The target is a cyclic nucleotide-binding domain-containing protein, with this sequence: MHYQVININENLSQLSELWSPKVVGEINDFQFKLVKIAGDFIWHEHQGADKVFIVLEGEMFIAFRDGQVKISKGEMFIVPGGAEQKPFAEKECHIMLVEPKGAVNSGGTESE

The starting design is a 64-residue minibinder: RKLTPRDYYNIARYLKDEVDQGIDVEETKKLMRKVAESFLENAGKSKSERALQAYRIFYEVLSQ

Backbone model:
């Protein structure tokens, strides 16, 4: 068995595009993804599972239909499964996402 | 808040990458249709490089 340390900053440096998640690790059925964001995404929801946002640099917001949260460097927020959400950032923000692996070639019975 | 051509491009590319990986393809295409409709209403006449790139992505993915 070999042991590997995952360097977050090194992996972030490999990201050249905004909104382009890179999987950097997996534990059980969950993936750890790094992504750089700026600007707005659209309203959307993820079915069936909670999703974690961890802010590594900068700050971001997540709008919900009944409120909004600000997540600053060193903070994390858990979006409940099924909640409609709109993430956005005024300036480039570096985040880690923790969420279940998506259903590959599922068709129409499962979604994420 | 109004999406910019850059936002549309980033969203389109994000969703295309998920479709290409086979991740939640039906849900992802549904979301892409919503984005494409918003794009045509708000930025469909834009000649910016990002708007043209977004349009190409929408067409490529949604015409399949």
């Amino acid at each position: 068995m070999h042991y590997q340390v995952i360097n977050i900053n090194e992996n972030l440096s490999q990201l050249s595009e905004l909104w382009s998640p890179k999987v950097v690790g997996e534990i059980n059925d969950f993936q750890f993804k790094l992504v750089k964001i700026a600007g707005d995404f659209i309203w959307h929801e993820h079915q069936g599972a909670d999703k974690v946002f961890i802010v590594l640099e900068g700050e971001m917001f997540i709008a919900f239909r009944d409120g909004q949260v600000k997540i600053s460097k060193g903070e994390m927020f858990i979006v409940p499964g099924g909640a409609e959400q709109k993430p956005f950032a005024e300036k480039e923000c570096h985040i880690m996402l923790v969420e279940p692996k998506g259903a590959v070639n599922s068709g129409g019975t499962e979604s994420e | 808040r109004k999406l910019t051509p850059r936002d549309y491009y980033n969203i389109a590319r994000y969703l295309k990458d998920e479709v290409d990986q086979g991740i939640d393809v039906e849900e992802t295409k549904k979301l892409m249709r919503k984005v494409a409709e918003s794009f045509l209403e708000n930025a469909g006449k834009s000649k910016s490089e990002r708007a043209l790139q977004a349009y190409r992505i929408f067409y490529e993915v949604l015409s399949q």

The site is mostly loops, including the target's E17 to P21, its D40 to I42, and its A103. The binder meets them with its N-terminal loop, two helices and the loop between the helices. Every structure and effect here is computed by a model, not measured. All mutations are in the binder, and each mutant is compared with the reference, the best design up to that point.

Does predicted binding go down with D7V/K34R?

Prediction: Yes, it goes down. D7 in helix 1 hydrogen-bonds to the backbone of target D40, while K34 in helix 2 only grazes target W43 and E84. Valine cannot make that hydrogen bond, which may matter, but the mutant has no reliable placement and either mutation could be responsible.

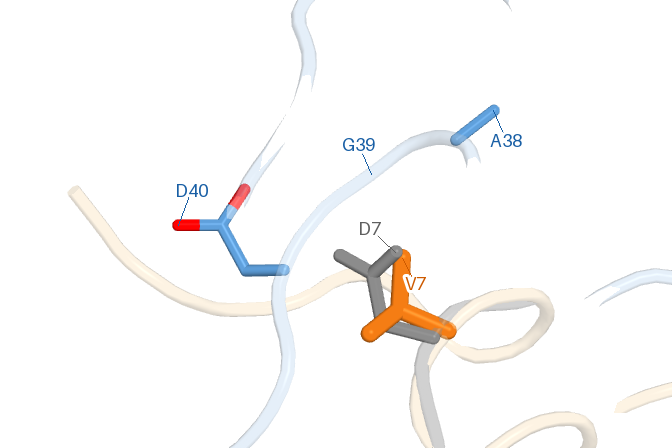
D7V near target A38, G39 and D40, with the old side chain gray, the new one orange and target residues blue. These views use one predicted model apiece and draw its polar contacts as dashes; a bond that most other predictions lack is treated as absent in the text.

True or false: with R1G/I11Q, the binder is expected to bind less well than the reference.

Prediction: True, far less well. R1 in the N-terminal loop forms a salt bridge with target D40, and I11 in helix 1 rests against target F41 and I42. The mutant gives up both a charge pair and a hydrophobic side chain, and the model cannot dock it convincingly.

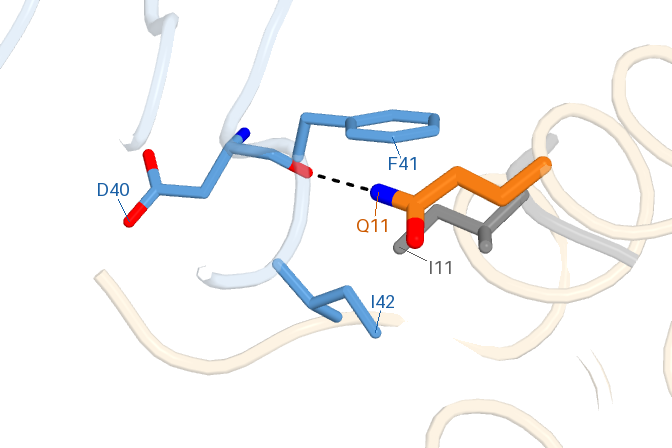
I11Q beside target D40, F41 and I42.

Is D7T a stronger binder in the model?

Prediction: No, much weaker, with no dependable pose. This time position 7 changes alone. Although aspartate sits close to the like charge of target D40, it seems to offer something threonine cannot, perhaps its hydrogen-bond geometry. Branching close to the backbone also makes threonine a poor helix former.

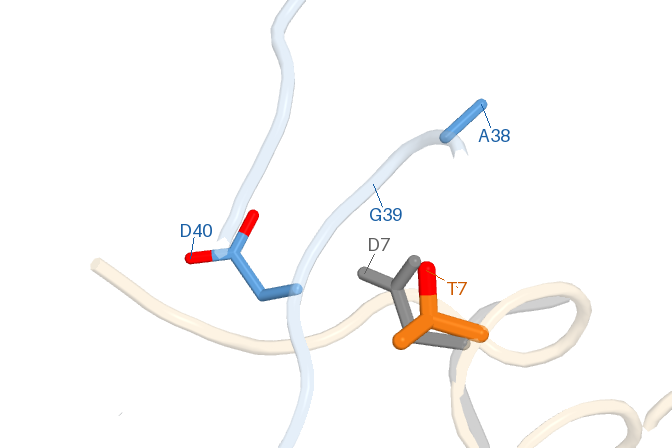
D7T near target A38, G39 and D40.

Is the predicted effect of N10G/E27I beneficial, detrimental or neutral?

Prediction: Detrimental. N10 in helix 1 lies against target W19, which glycine only brushes. Position 27 in helix 2 goes from no steady contact to a faint touch on target Q47. The binder shifts, gaining some N-terminal contacts but losing the R1 salt bridge and D7 hydrogen bond to target D40. Glycine may also loosen the helix, though its effect is not isolated.

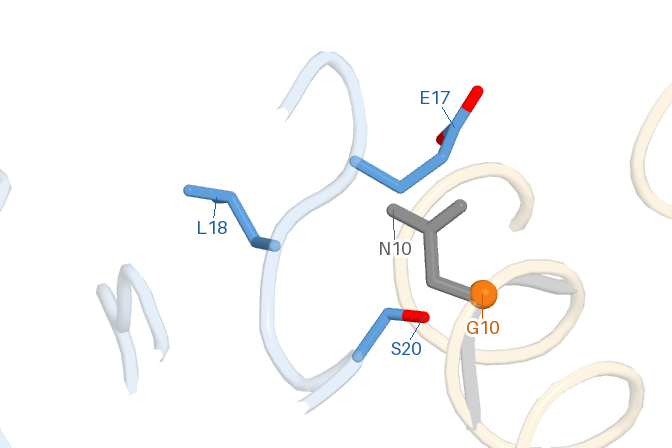
N10G near target E17, L18 and S20.

Does L3Y lower predicted binding?

Prediction: No, it stays about level. L3 in the N-terminal loop touches target D40. Tyrosine keeps that contact, reaches target I42 and hydrogen-bonds to the backbone of target F41. There is evidently room for a ring, but the extra contacts bring no clear gain, so leucine stays.

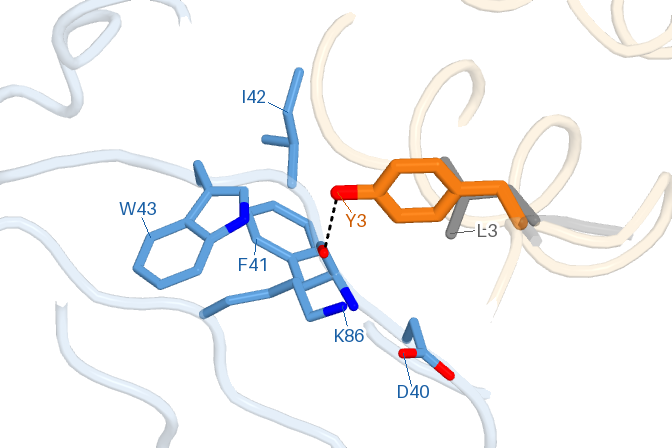
L3Y among target D40, F41, I42, W43 and K86.

True or false: L3S/R6I weakens the modelled binding.

Prediction: True, and by a lot. No trustworthy complex emerges. Serine removes most of the bulk that L3 sets against target D40. R6 in helix 1 has no steady contact in the reference, but that does not prove isoleucine harmless there.

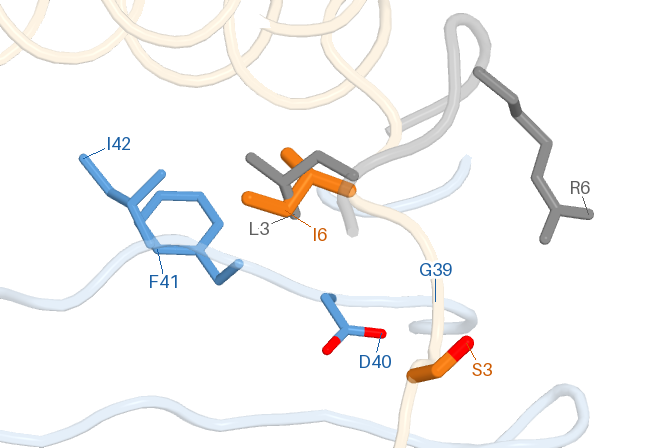
L3S and R6I, shown with target G39, D40, F41 and I42.

Is D24E predicted to bind more strongly than the reference?

Prediction: No, about equally. D24, in the loop between the helices, hydrogen-bonds to the backbone of target A103. The longer glutamate keeps the charge but loses those bonds and just skims target H46, which suggests they are dispensable. The mutation is not kept.

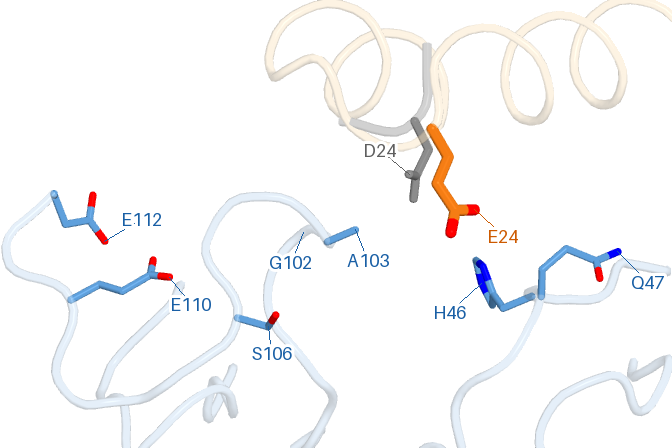
D24E with target H46, G102, A103 and S106 among the surrounding residues.

Which label fits L3F/E27K in the model: beneficial, detrimental or neutral?

Prediction: Detrimental, and the binder's position becomes uncertain. Since tyrosine is tolerated at position 3, ring size is an unlikely cause. The missing hydroxyl could matter, as could reversing the charge at position 27, even though E27 has no steady partner on the target.

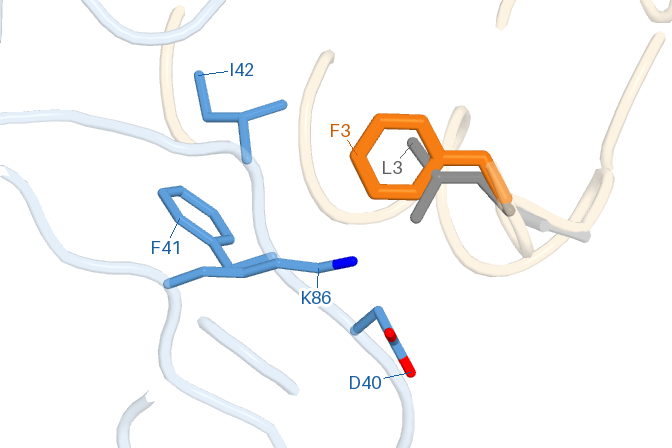
L3F beside target D40, F41, I42 and K86.

After I11E, does predicted binding drop?

Prediction: Yes, it drops, and the model settles on no clear pose. Isoleucine covers the nonpolar side chains of target F41 and I42. Glutamate would put a charge against that patch, close to the acidic target D40, so this position probably needs to be hydrophobic.

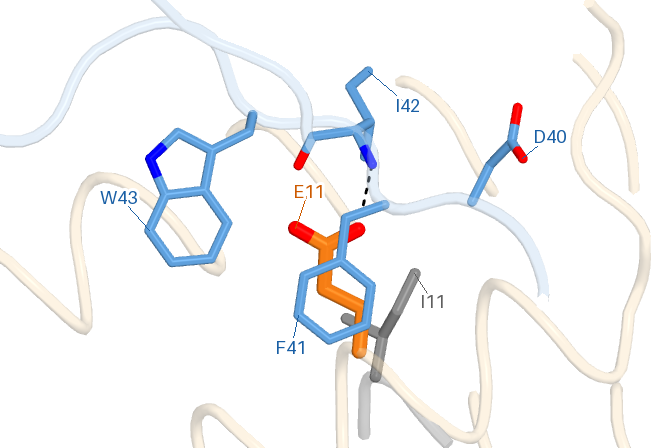
I11E facing target D40, F41, I42 and W43.

True or false: L31W leaves the binder with weaker predicted binding.

Prediction: False, it is much stronger, and this mutant becomes the reference. L31 in helix 2 touches target I42, whereas tryptophan spreads across target F41, H44 and H46, plausibly because its broad ring suits these aromatic neighbors.

The whole binder also shifts. R1 trades its salt bridge with target D40 for a backbone-to-backbone hydrogen bond, and D7 leaves that acidic neighbor to lie on target W19. The gain may owe as much to this new seating as to the ring.

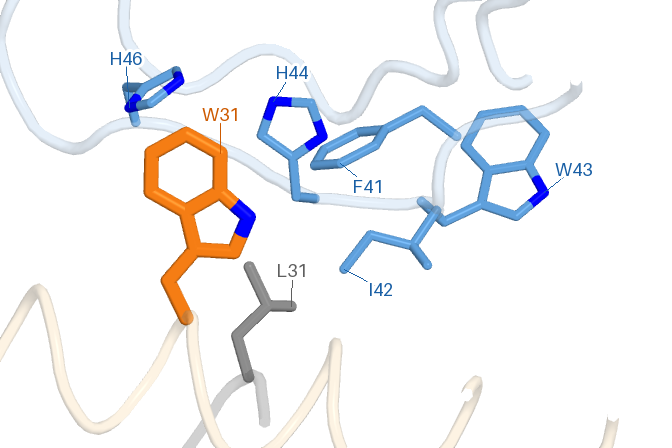
L31W with target F41, I42, W43, H44 and H46.

Does R6H make a stronger binder in the model?

Prediction: No, a much weaker one. In the new reference, R6 forms a salt bridge with target E17. Histidine, shorter and mostly uncharged, manages only a hydrogen bond. The binder moves, and its I23 and D24 lose contacts with target G102 and A103, so the charge pair probably helps anchor the pose.

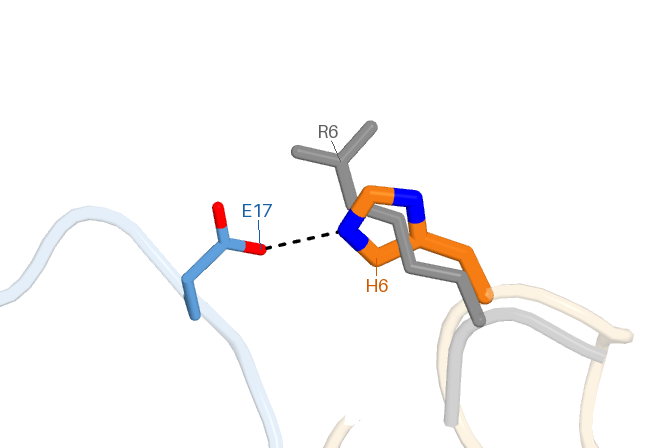
R6H beside target E17.

Is D7V/K34M expected to be beneficial, detrimental or neutral?

Prediction: Strongly detrimental, with no credible docking. D7 now rests on target W19, and K34 lightly touches target I42, W43 and H44. The two mutations cannot be separated, but the result agrees with the earlier losses from a branched residue at position 7.

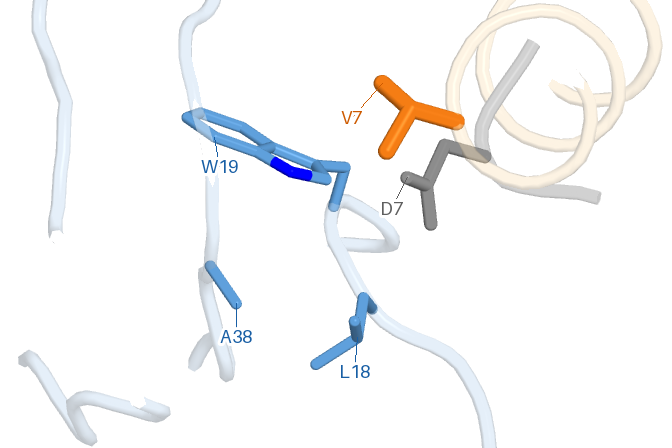
D7V near target L18, W19 and A38.

Does predicted binding fall with L3T/W31G?

Prediction: Yes, steeply. In the reference, L3 nestles against target W19, G39, D40 and F41, while W31 covers target F41, H44 and H46. Shrinking both likely strips packing from two parts of the interface, and the model no longer places the binder with any certainty.

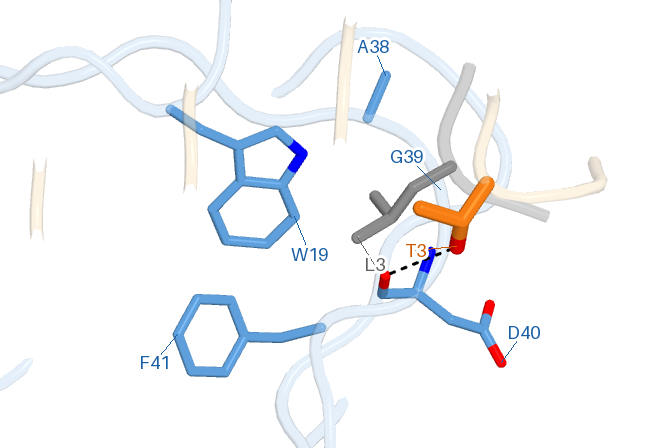
L3T among target W19, A38, G39, D40 and F41.

True or false: W31L/K34L is predicted to bind less well than the reference.

Prediction: False, it binds better and becomes the new reference. The restored L31 keeps contact with target F41 and H44, though not H46. L34 sits against target H44, which lysine barely reached, and a compact nonpolar side chain may suit that ring better than a flexible, charged one. Tryptophan at position 31 is therefore not essential.

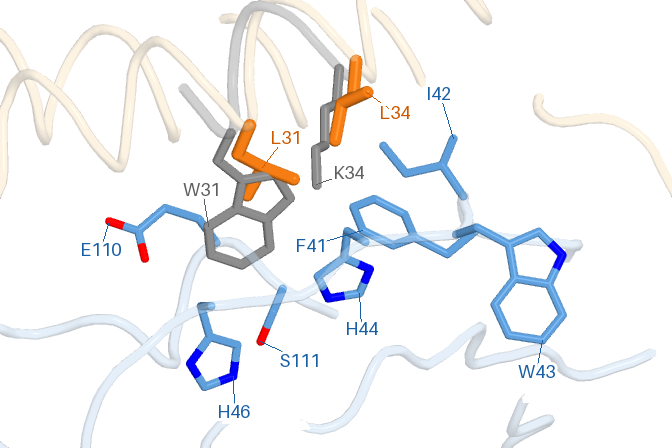
W31L and K34L near target F41, I42, W43, H44 and H46.

Is D7A/L34K modelled as the stronger binder?

Prediction: No, it is far weaker and lacks a well-defined pose. Alanine trims the side chain lying on target W19, and lysine replaces the leucine on target H44. Both may contribute. Alanine favors helices, so poor helix formation is unlikely to be the whole story at position 7.

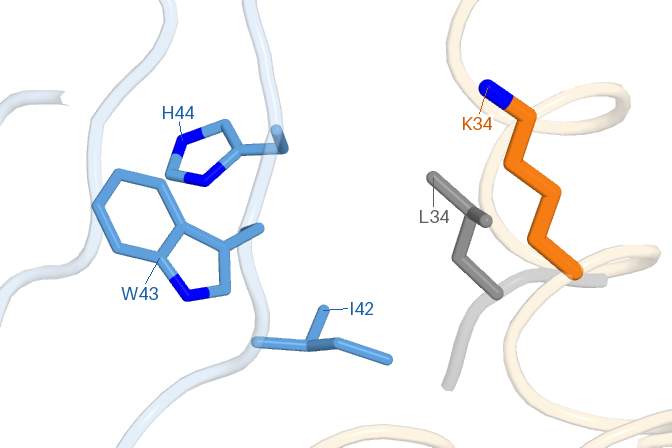
L34K beside target I42, W43 and H44.

Which label does the model give V35Y: beneficial, detrimental or neutral?

Prediction: Detrimental, by a wide margin. V35 in helix 2 meets target I42. Tyrosine also reaches target F41 and E112, but the binder's L3 and I11 lose their contact with target F41, and R1 loses a hydrogen bond to target D40. The ring seems to crowd out better-placed neighbors.

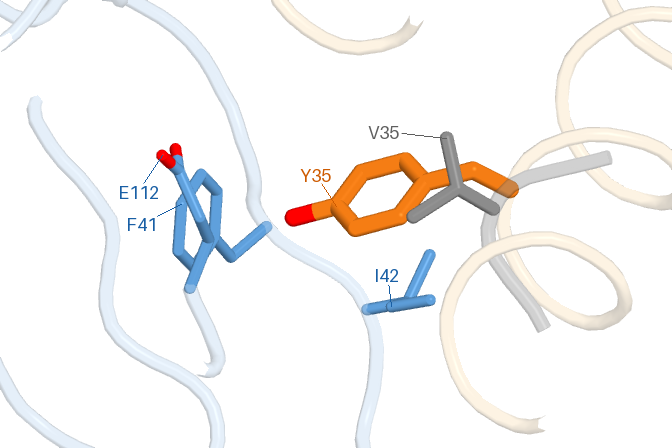
V35Y with target F41, I42 and E112.

The best design overall is the W31L/K34L mutant: RKLTPRDYYNIARYLKDEVDQGIDVEETKKLMRLVAESFLENAGKSKSERALQAYRIFYEVLSQ

Because position 31 has returned to leucine, it differs from the start only by K34L. That single mutation gives much stronger predicted binding, and the model is confident of the interface.

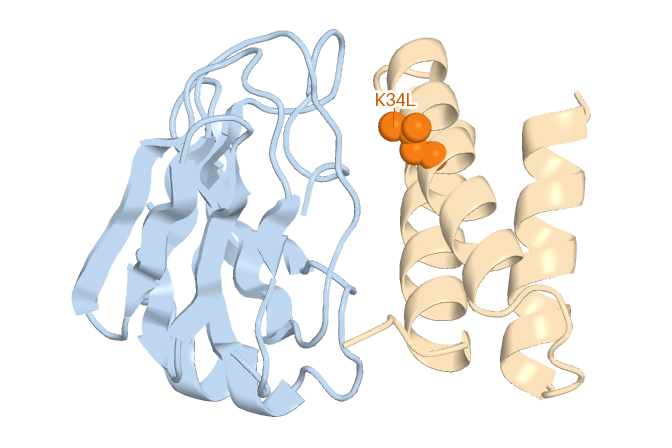
The final complex, with the target pale blue, the binder pale orange and the changed side chain as orange spheres.

So what does this target want? The predictions favor nonpolar packing on its W19, F41, I42 and H44. On the binder, that means L3 and I11 against the first two, L31 and L34 against the histidine, and a small V35 against the isoleucine. Tryptophan at position 31 also does well alongside K34, and tyrosine at position 3 is tolerated in the starting design.

Around that core, the predictions favor R6 paired with target E17, and they favor keeping D7, since every mutant that replaces it fares worse. The backbone of R1 hydrogen-bonds to target D40, and N10 to target E17 and L18, though neither position is tested alone. Avoid an acidic residue at position 11, histidine at 6 and a bulky ring at 35, and prefer leucine to lysine at 34.